# Reading the interface of a minibinder against a fungal dioxygenase

The starting design is a helical minibinder of 67 residues, set against an Fe2OG dioxygenase domain-containing protein from leotiomyceta.

Target sequence: MSTTVTTSSQLEPQYEYFFRDGTLNNRRKILRGEEAVETFDEIPLVDIGGIFSDKYEERLLAAEEIANVCKTVGFMYIKNHRIPQELIDKVFELSRKYHAQPLAVKKEQDVYKSPTLRGYEIHYTKTPDGEAVKKGSFLYSYEPDNDPQPPSLTPEQREQCIGIHNQWPAQFPEFKTTLLKYQASLLRLARVLLRSFALGLGADENYFDPIVTAPFVSIILQYYPPRVPGSQDLDGLGAHSDFETFTILNQDMVGGLEILNKNGIYIPAKPIRGTFVVNVGDFLQRISNDKFVSTIHRVRNTSGVERYSIPFFFSFNMDASVPVREKCVVFSSGPTLMWNSRSCQPVPRRPIQPNTNHGIYTRYEFAPW

Starting binder sequence: SIEDIRRLLERYRDEYDLARRALRILDQGSPRLERKAEVLMRYFKKKGPTPGAAIYETKDALYRAAL

Backbone model:
């Protein structure tokens, strides 16, 4: 009887590498067999309808469900988000039309013509025969005149909104109108989601409201062409964590988005029509003192067909200063508790200061995950 | 210039994690990254941004360039 059993302890260590904190010098060990730890193997589908309820108790219940996912997976599908499907379908139609234009036409909005690098950019990857297109991107940012909650901005503050330099194609006016409607719709959703995150972190529901009055927002119309045969680059977008506070992703039905669990195994985020994919970014992880997790993910380009996606990156006002929330501390073996663990609240270090001109991180080191 | 951006980031590297991340990106030295840094530095000199805003915008552009 020939029985050869190979355990994970007998294999050379293998790693998944990713971009975080400005470098590719990050890795996660692949854990198998007896070394494997408990982790997620699917992405939760969350009904967020409760975040819109008139009843505080229902909003809190929804926030607790969302927080449990943010603490463990860092990714979720959301349904009952109140964004009309016809708007979602229309922005995909417009993205396909925009990217189908000749390159010279798209280059009329080349990012290098913008003082803040908004517009069209194309990325290449190497192939045995030279280079091939890896992705095409149209990037636009927050426009204060488009905000359903209009901010009060000084002329100096207005000039710091990078979206005032968005480049809109003159020959395609429906494009601007619809994409700005999409931005306005997602701004409403994002602010309500952020209130839900505040509740999930044990803060007052309106804790973040003063620092998202003119938020940093980036929206990208992403295009991934079919991978060129022979290309060694299987990624449309390499493994990374998102920098911002959180992302609301609108993906097509092709697939290719994958998220990395604690065992170093990629879990597919298979498309579910009618949903967005929401994930925690590095800012929110840090602000939550690592209670929420900014999960590593990538986009594979192995389907043989083109793929479109529209990420919405949301973060605080550019001049916001946000303290890191302290962990609740419970000394289970000590005769003295410094505070009641049942009433555990983050210890305030300083109030949020809207429109202040300081960094958006505290001075604490951002812990790698 | 990229050297102007580097000096800005070095001034704040011990106070802001963002500045350290951006310096790591600059150390990779791609031409696309250098071109983006130059555009942003011209903009910030013209507008006179605060250190936090300048660091944030620099990191955003460089981070997207690295991906």
């Amino acid at each position: 009887m020939s029985t050869t059993v190979t355990t994970s302890s007998q294999l050379e260590p293998q790693y998944e590498y990713f971009f975080r904190d400005g470098t590719l010098n990050n890795r996660r060990k692949i854990l198998r067999g007896e070394e494997a730890v408990e982790t997620f193997d699917e992405i939760p589908l969350v009904d967020i309808g409760g975040i819109f309820s008139d009843k505080y108790e229902e909003r809190l219940l929804a926030a607790e469900e969302i927080a449990n996912v943010c603490k463990t997976v860092g990714f979720m599908y959301i349904k009952n988000h109140r964004i009309p499907q016809e708007l979602i379908d229309k922005v995909f139609e417009l993205s396909r039309k925009y990217h189908a234009q000749p390159l010279a036409v798209k280059k009329e909005q080349d990012v290098y013509k913008s003082p803040t690098l908004r517009g069209y950019e194309i990325h290449y990857t190497k192939t045995p025969d030279g280079e091939a297109v890896k992705k095409g991107s149209f990037l636009y940012s927050y426009e204060p005149d488009n905000d359903p909650q209009p901010p009060s901005l000084t002329p100096e503050q207005r000039e710091q909104c990078i979206g005032i330099h968005n480049q809109w194609p003159a020959q395609f006016p429906e494009f601007k109108t619809t994409l700005l409607k999409y931005q306005a719709s997602l701004l409403r959703l994002a602010r309500v989601l952020l209130r839900s995150f505040a509740l999930g972190l044990g803060a007052d529901e309106n804790y973040f409201d003063p620092i998202v009055t003119a938020p940093f927002v980036s929206i990208i119309l992403q295009y991934y062409p079919p991978r060129v045969p022979g290309s060694q680059d299987l990624d449309g977008l390499g493994a990374h964590s998102d920098f911002e506070t959180f992302t609301i992703l609108n993906q097509d039905m092709v697939g290719g988005l994958e998220i990395l669990n604690k065992n170093g195994i990629y879990i597919p985020a298979k498309p579910i029509r009618g949903t967005f994919v929401v994930n925690v970014g590095d800012f929110l992880q840090r602000i939550s003192n690592d209670k929420f997790v900014s999960t590593i993910h990538r986009v594979r380009n192995t389907s043989g067909v083109e793929r479109y996606s529209i990420p919405f990156f949301f973060s605080f006002n550019m001049d916001a200063s946000v303290p890191v929330r302290e962990k609740c501390v419970v000394f289970s073996s000590g005769p003295t508790l410094m505070w009641n663990s049942r009433s555990c609240q983050p210890v305030p270090r300083r109030p949020i200061q809207p429109n202040t001109n300081h960094g958006i991180y505290t001075r604490y080191e951002f812990a790698p995950w | 210039s990229i050297e102007d951006i580097r000096r800005l980031l070095e001034r704040y590297r011990d106070e802001y994690d963002l500045a350290r991340r951006a310096l790591r990106i600059l150390d990779q030295g791609s031409p696309r990254l250098e071109r983006k840094a130059e555009v942003l530095m011209r903009y910030f000199k013209k507008k006179g941004p605060t250190p936090g805003a300048a660091i944030y915008e620099t990191k955003d552009a460089l981070y997207r360039a690295a991906l």

Three binder helices meet the target. Helix 2 lies by the target loop holding D21 and G22. Helix 3 runs across target Y112, P115 and L117, with salt bridges to E121 and E159. Helix 4 sets Y56 and Y63 among the target's F19, F216, F243 and F283.

All structures and binding changes described here are computed, and none has been checked by experiment. Each mutant is compared with the reference, the best design up to that point.

## R20G

Binder R20, in helix 2, has no lasting contact with the target, so what happens when it becomes glycine? Predicted binding is essentially unchanged. Glycine finds no partner either, which suggests that the interface asks little of this side chain. The starting design remains the reference.

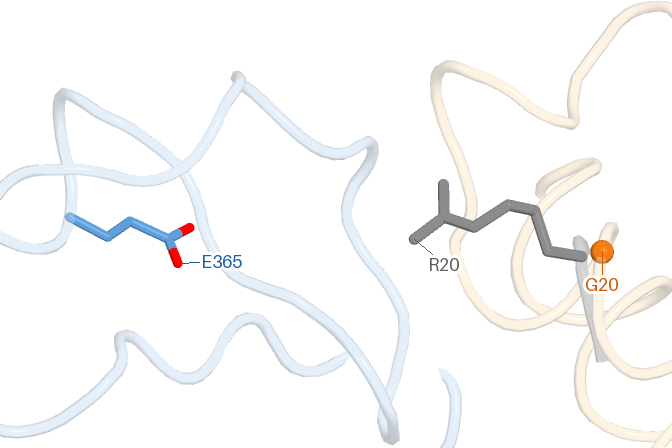
R20G is shown with target E365, the old side chain in gray, the new one in orange and the target in blue. Dashes in these pictures mark polar contacts in a single prediction; a bond that most other predictions lack is treated as absent in the text.

## R35M

In helix 3, binder R35 rests against target Y112. How does methionine fare there? Computed binding goes down, and the mutant cannot be placed reliably on the target. Arginine's flat, charged end may suit the aromatic ring better than a thioether does.

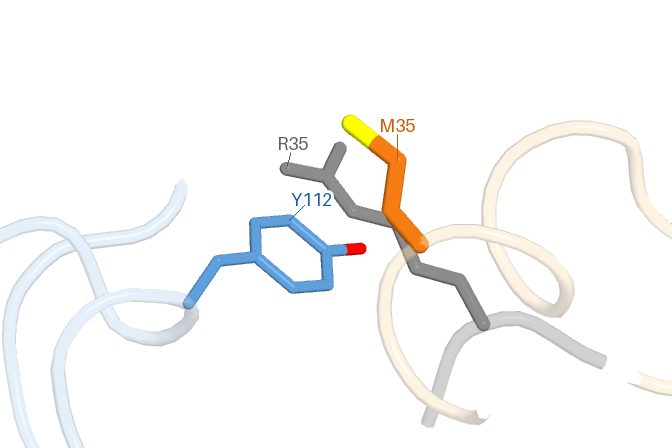
R35M is shown beside target Y112.

## L67V

The binder's last residue, L67, touches target F19 and H240. What does shortening it to valine do? Predicted binding stays about level. The binder shifts, and valine keeps both partners while adding target L237, though binder V39 loses target P115. A smaller hydrophobic group seems adequate, but the edit is not kept.

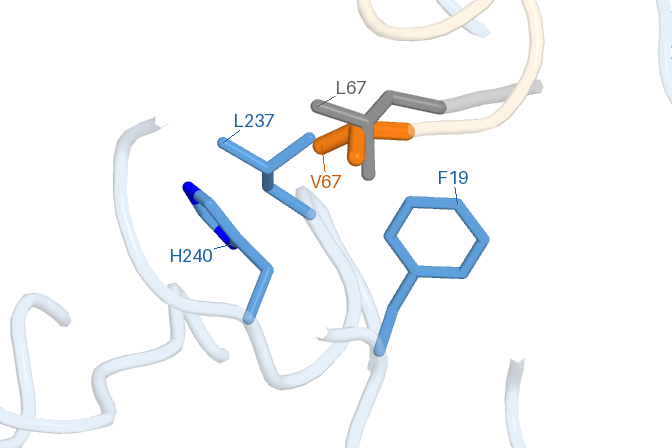
L67V is shown among target F19, L237 and H240.

## K36L

Binder K36 lies against target Y112 and L117 and forms a salt bridge with E121. What follows from putting leucine there? Predicted binding is weaker, and no dependable arrangement emerges. Leucine is hydrophobic like the lysine stem but has no charged tip, so the missing salt bridge is a likely cause.

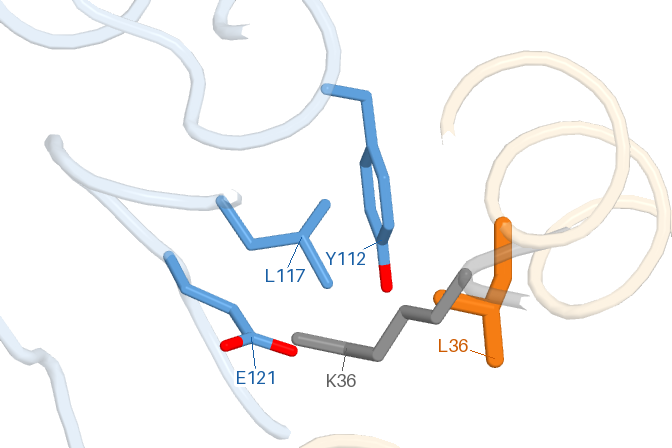
K36L is shown with target Y112, L117 and E121.

## Q28F

What if binder Q28, which hydrogen-bonds to the backbone of target G22, becomes phenylalanine? Computed binding hardly moves. The ring gives up that bond and leans on target L24, perhaps an even trade. The reference keeps glutamine.

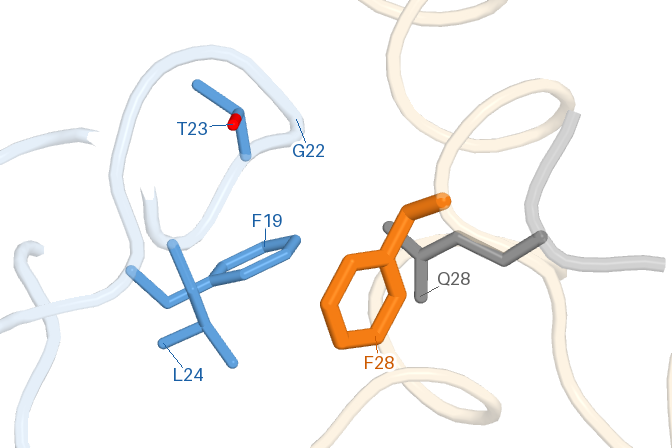
Q28F is shown with target F19, G22, T23 and L24.

## I25Y and Y56V

Binder I25 touches target G22, while binder Y56 nestles among target F216, F243 and F283 and hydrogen-bonds to S315. How do tyrosine at 25 and valine at 56 compare? The modelled interface deteriorates, leaving the binder's placement uncertain. Valine probably cannot fill the aromatic site, but the bulkier residue at 25 could also be responsible.

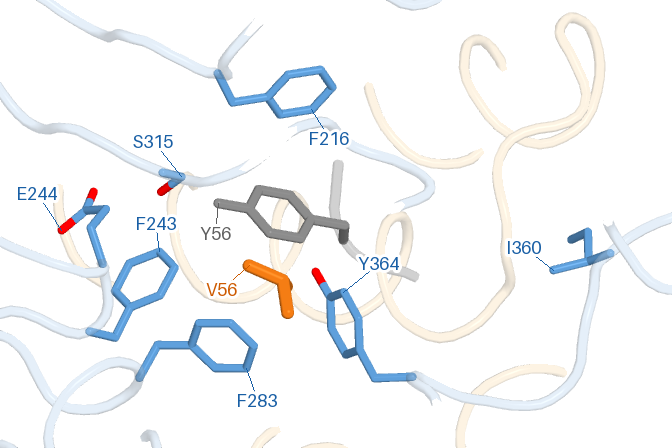
Y56V is shown with target residues including F216, F243, F283 and S315.

## L40V and A66T

Binder L40 sits on target T116 and L117, and binder A66 on target F19. What do valine and threonine bring? Predicted binding is reduced, with no trustworthy structure to inspect. Both residues branch close to the backbone, which tends to disfavor helices and may disturb the fit, though their effects cannot be separated.

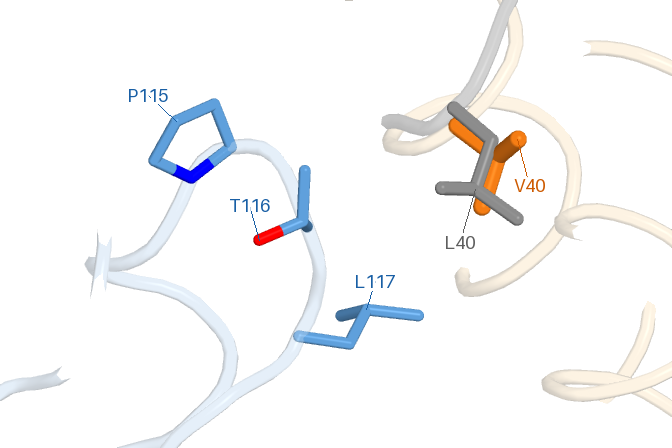
L40V is shown with target P115, T116 and L117.

## T50S

Binder T50, in a loop, only grazes target Q160. Does trimming it to serine matter? Predicted binding is much the same. Serine grazes the same residue, so the lost methyl group apparently contributes little. The edit is not carried forward.

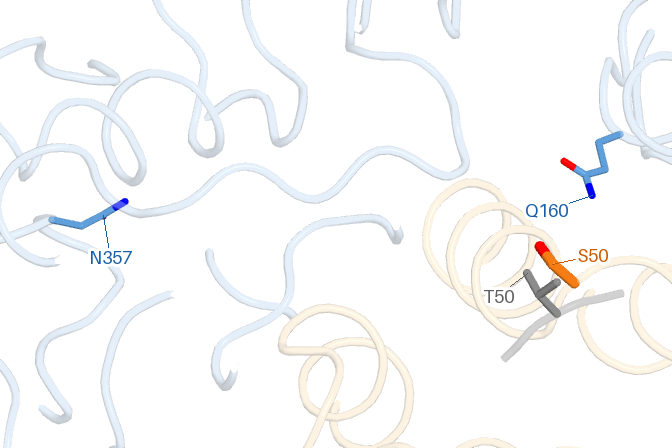
T50S is shown with target Q160 and N357.

## K47R

Binder K47 forms a salt bridge with target E159. What changes with arginine? Computed binding holds steady. In a shifted arrangement the bridge survives and binder Y43 gains a hydrogen bond to target E159, while binder R24 and V39 lose some packing. Either positive residue seems to serve, and lysine stays.

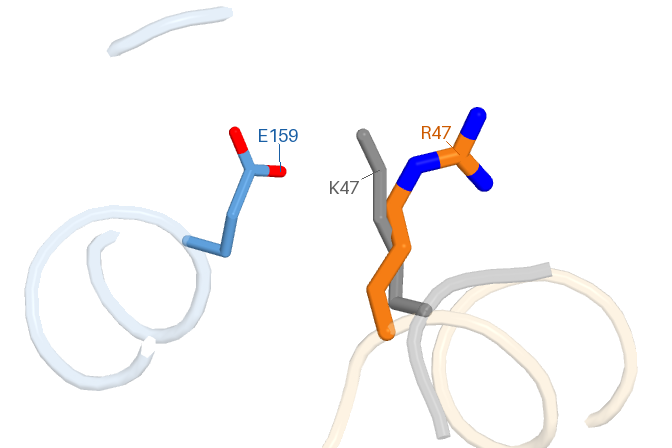
K47R is shown beside target E159.

## R35L

How does leucine do in place of binder R35, against target Y112? The edit is predicted to diminish binding, and the complex cannot be modelled with confidence. Together with the methionine mutant, this suggests that hydrophobic bulk alone does not replace arginine here.

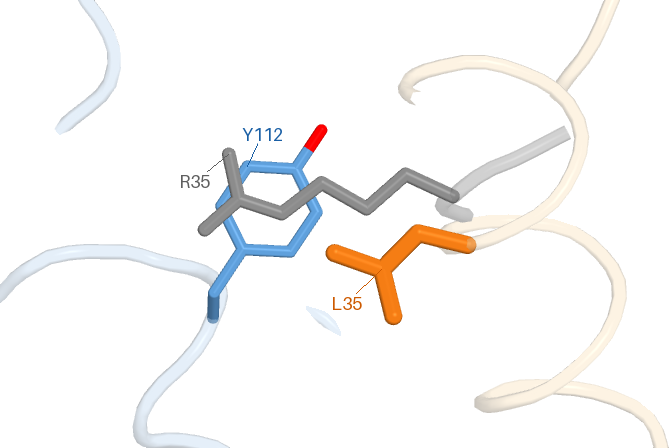
R35L is shown beside target Y112.

## E15N and V39E

Binder E15, in helix 1, brushes target R363, and binder V39 rests on target P115 and L117. What comes of making them asparagine and glutamate? Computed binding goes down, and the new contacts are uncertain. A charge on that nonpolar patch is plausibly costly, although losing an acid near target R363 may also count.

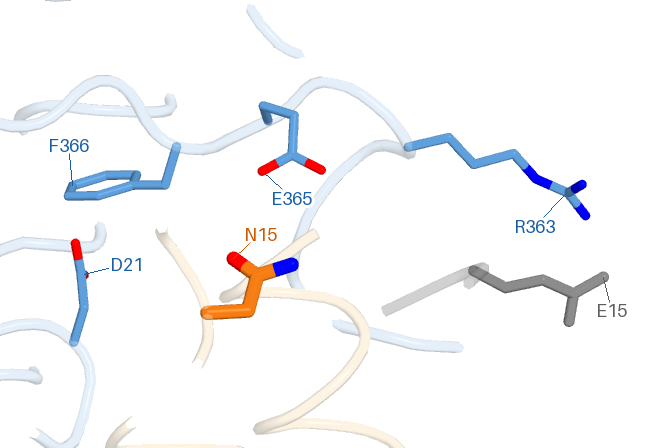
E15N, laid onto the earlier design's pose, is shown with target D21, R363, E365 and F366.

## E57M

In helix 4, binder E57 lies against target I162 and M318. What is the effect of methionine? Predicted binding is far stronger, and this mutant becomes the reference.

The binder resettles with M57 on target T116 and I162. Binder R32 now packs against target H123, and binder K59 and Y63 gain polar contacts with target D21, while binder R24 loses packing. The likely reason is that hydrophobic neighbors cannot compensate a carboxylate for the water it sheds, whereas methionine offers similar reach without the charge.

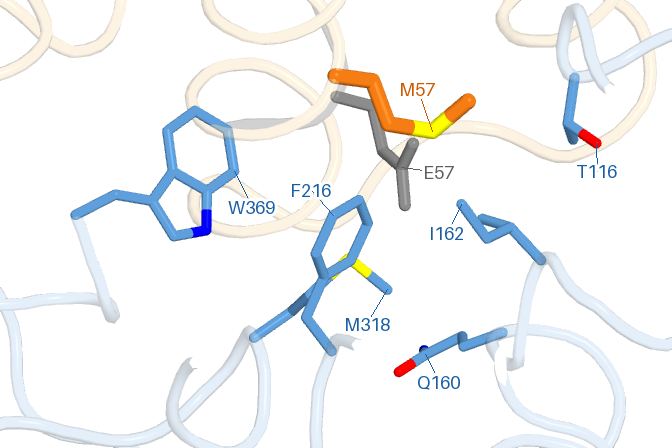
E57M is shown with target residues including T116, Q160, I162 and M318.

## R21Q

In the new reference, binder R21 packs against target D21 and forms a salt bridge with it, while also lying near target R286. How does neutral glutamine compare? The modelled interface improves greatly, and the reference now carries R21Q along with E57M.

Glutamine still touches target D21. As the binder shifts, its R24 and Y63 hydrogen-bond to the backbone of target D21 and S241 respectively, and its L67 reaches target L237, though its K59 loses a salt bridge. Relief from repulsion by target R286 may outweigh the charge pairs given up.

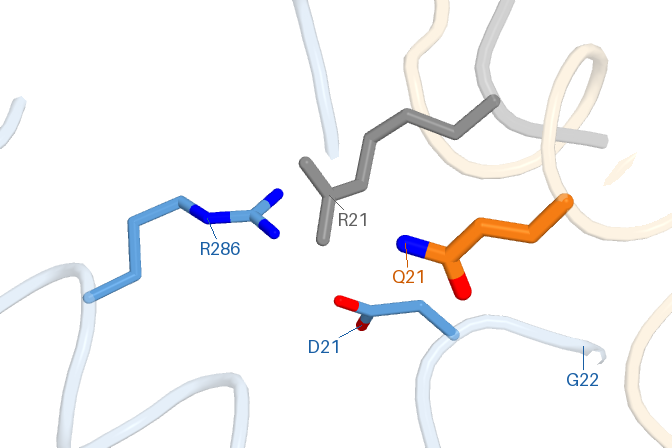
R21Q is shown with target D21, G22 and R286.

## Q21N and R35I

Binder Q21 touches target D21, and binder R35 still meets target Y112. What happens with asparagine and isoleucine in their places? Predicted binding is sharply reduced, so neither is kept.

Both new residues retain those partners, but the binder moves and its R32 loses a salt bridge to target E121 and packing on H123. The earlier mutants at position 35 cast suspicion on isoleucine, without clearing the shorter amide at 21.

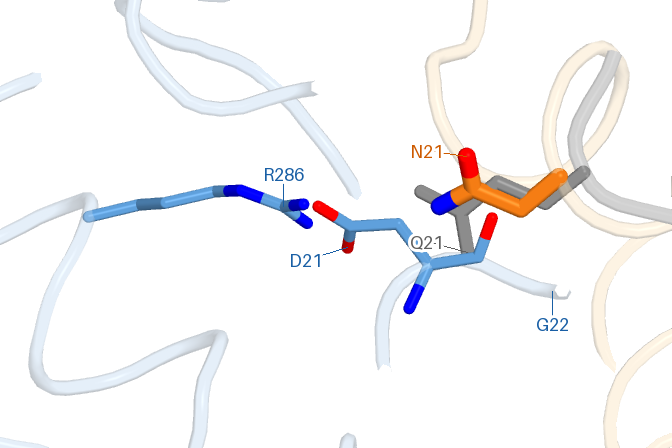
Q21N is shown with target D21, G22 and R286.

## G48K

Binder G48 sits in a loop with no regular target partner. What does lysine do there? Predicted binding is about unchanged. The binder shifts, but lysine also makes no persistent contact and probably faces solvent. The reference stays as it is.

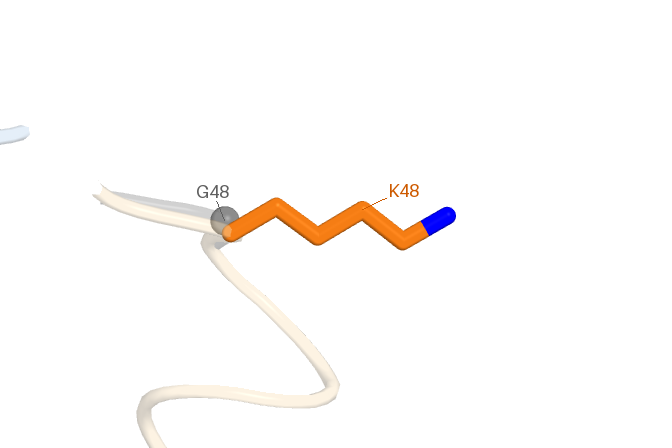
G48K is shown with no target residue near enough to draw.

## L33V and G48K

Binder L33, in helix 3, likewise has no steady hold on the target. What if it becomes valine while G48 becomes lysine? Computed binding goes up, and both edits join the reference.

Neither new residue makes a lasting target contact, but the binder shifts and its K47 regains the salt bridge to target E159. Since G48K alone makes little difference, the gain seems to need L33V, by itself or with the lysine. Altered packing within the binder is one possibility, though the contacts do not establish a cause.

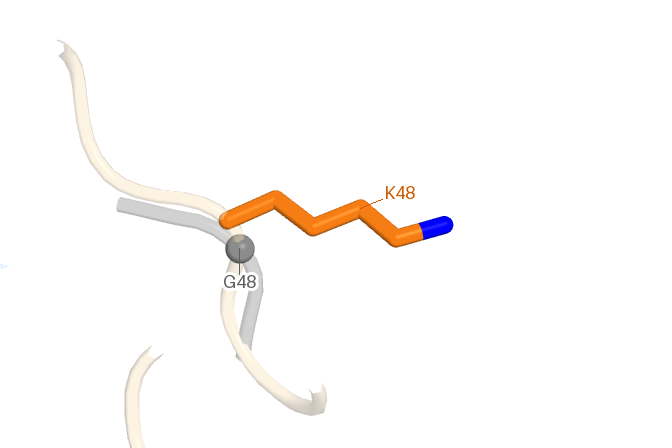
G48K is shown in the double mutant, with no target residue near enough to draw.

## What this target wants from a binder

The best design carries R21Q, L33V, G48K and E57M. Its predicted binding is far stronger than that of the starting design, and its interface is modelled with confidence.

Final binder sequence: SIEDIRRLLERYRDEYDLARQALRILDQGSPRVERKAEVLMRYFKKKKPTPGAAIYMTKDALYRAAL

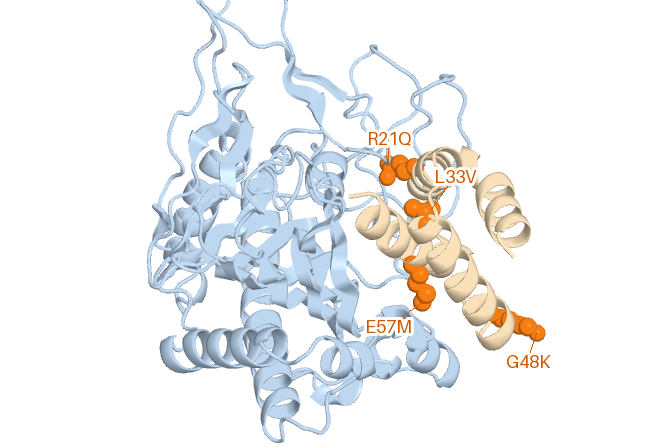
The final complex is shown with the target in pale blue, the binder in pale orange and the side chains that differ from the start as orange spheres.

On binder helix 4, the predictions favor aromatic and hydrophobic side chains flanked by charge pairs. In the final model, Y56 and Y63 sit among the target's phenylalanines, and uncharged M57 meets target Q160, I162 and M318. Binder D60 and R64 pair with target R118 and E244, although no mutant tests them. At the binder's tip, position 67 accepts leucine or valine.

On helix 3, the predictions favor long, positive side chains: R32 and K36 by target E121, R35 on target Y112, and lysine or arginine at 47 by target E159. Between them, nonpolar V39 and L40 cover the patch around target L117. On helix 2, neutral glutamine is preferred to arginine at 21. Binder positions 20, 28 and 50 tolerate the edits tried, and valine at 33 with lysine at 48 appears to help indirectly.

The predictions argue against an acid at binder position 57, a positive charge near target R286, and hydrophobic replacements for binder R35 or K36. Shrinking binder Y56 or L40, or putting a charge at 39, also looks risky, though that evidence comes only from paired edits.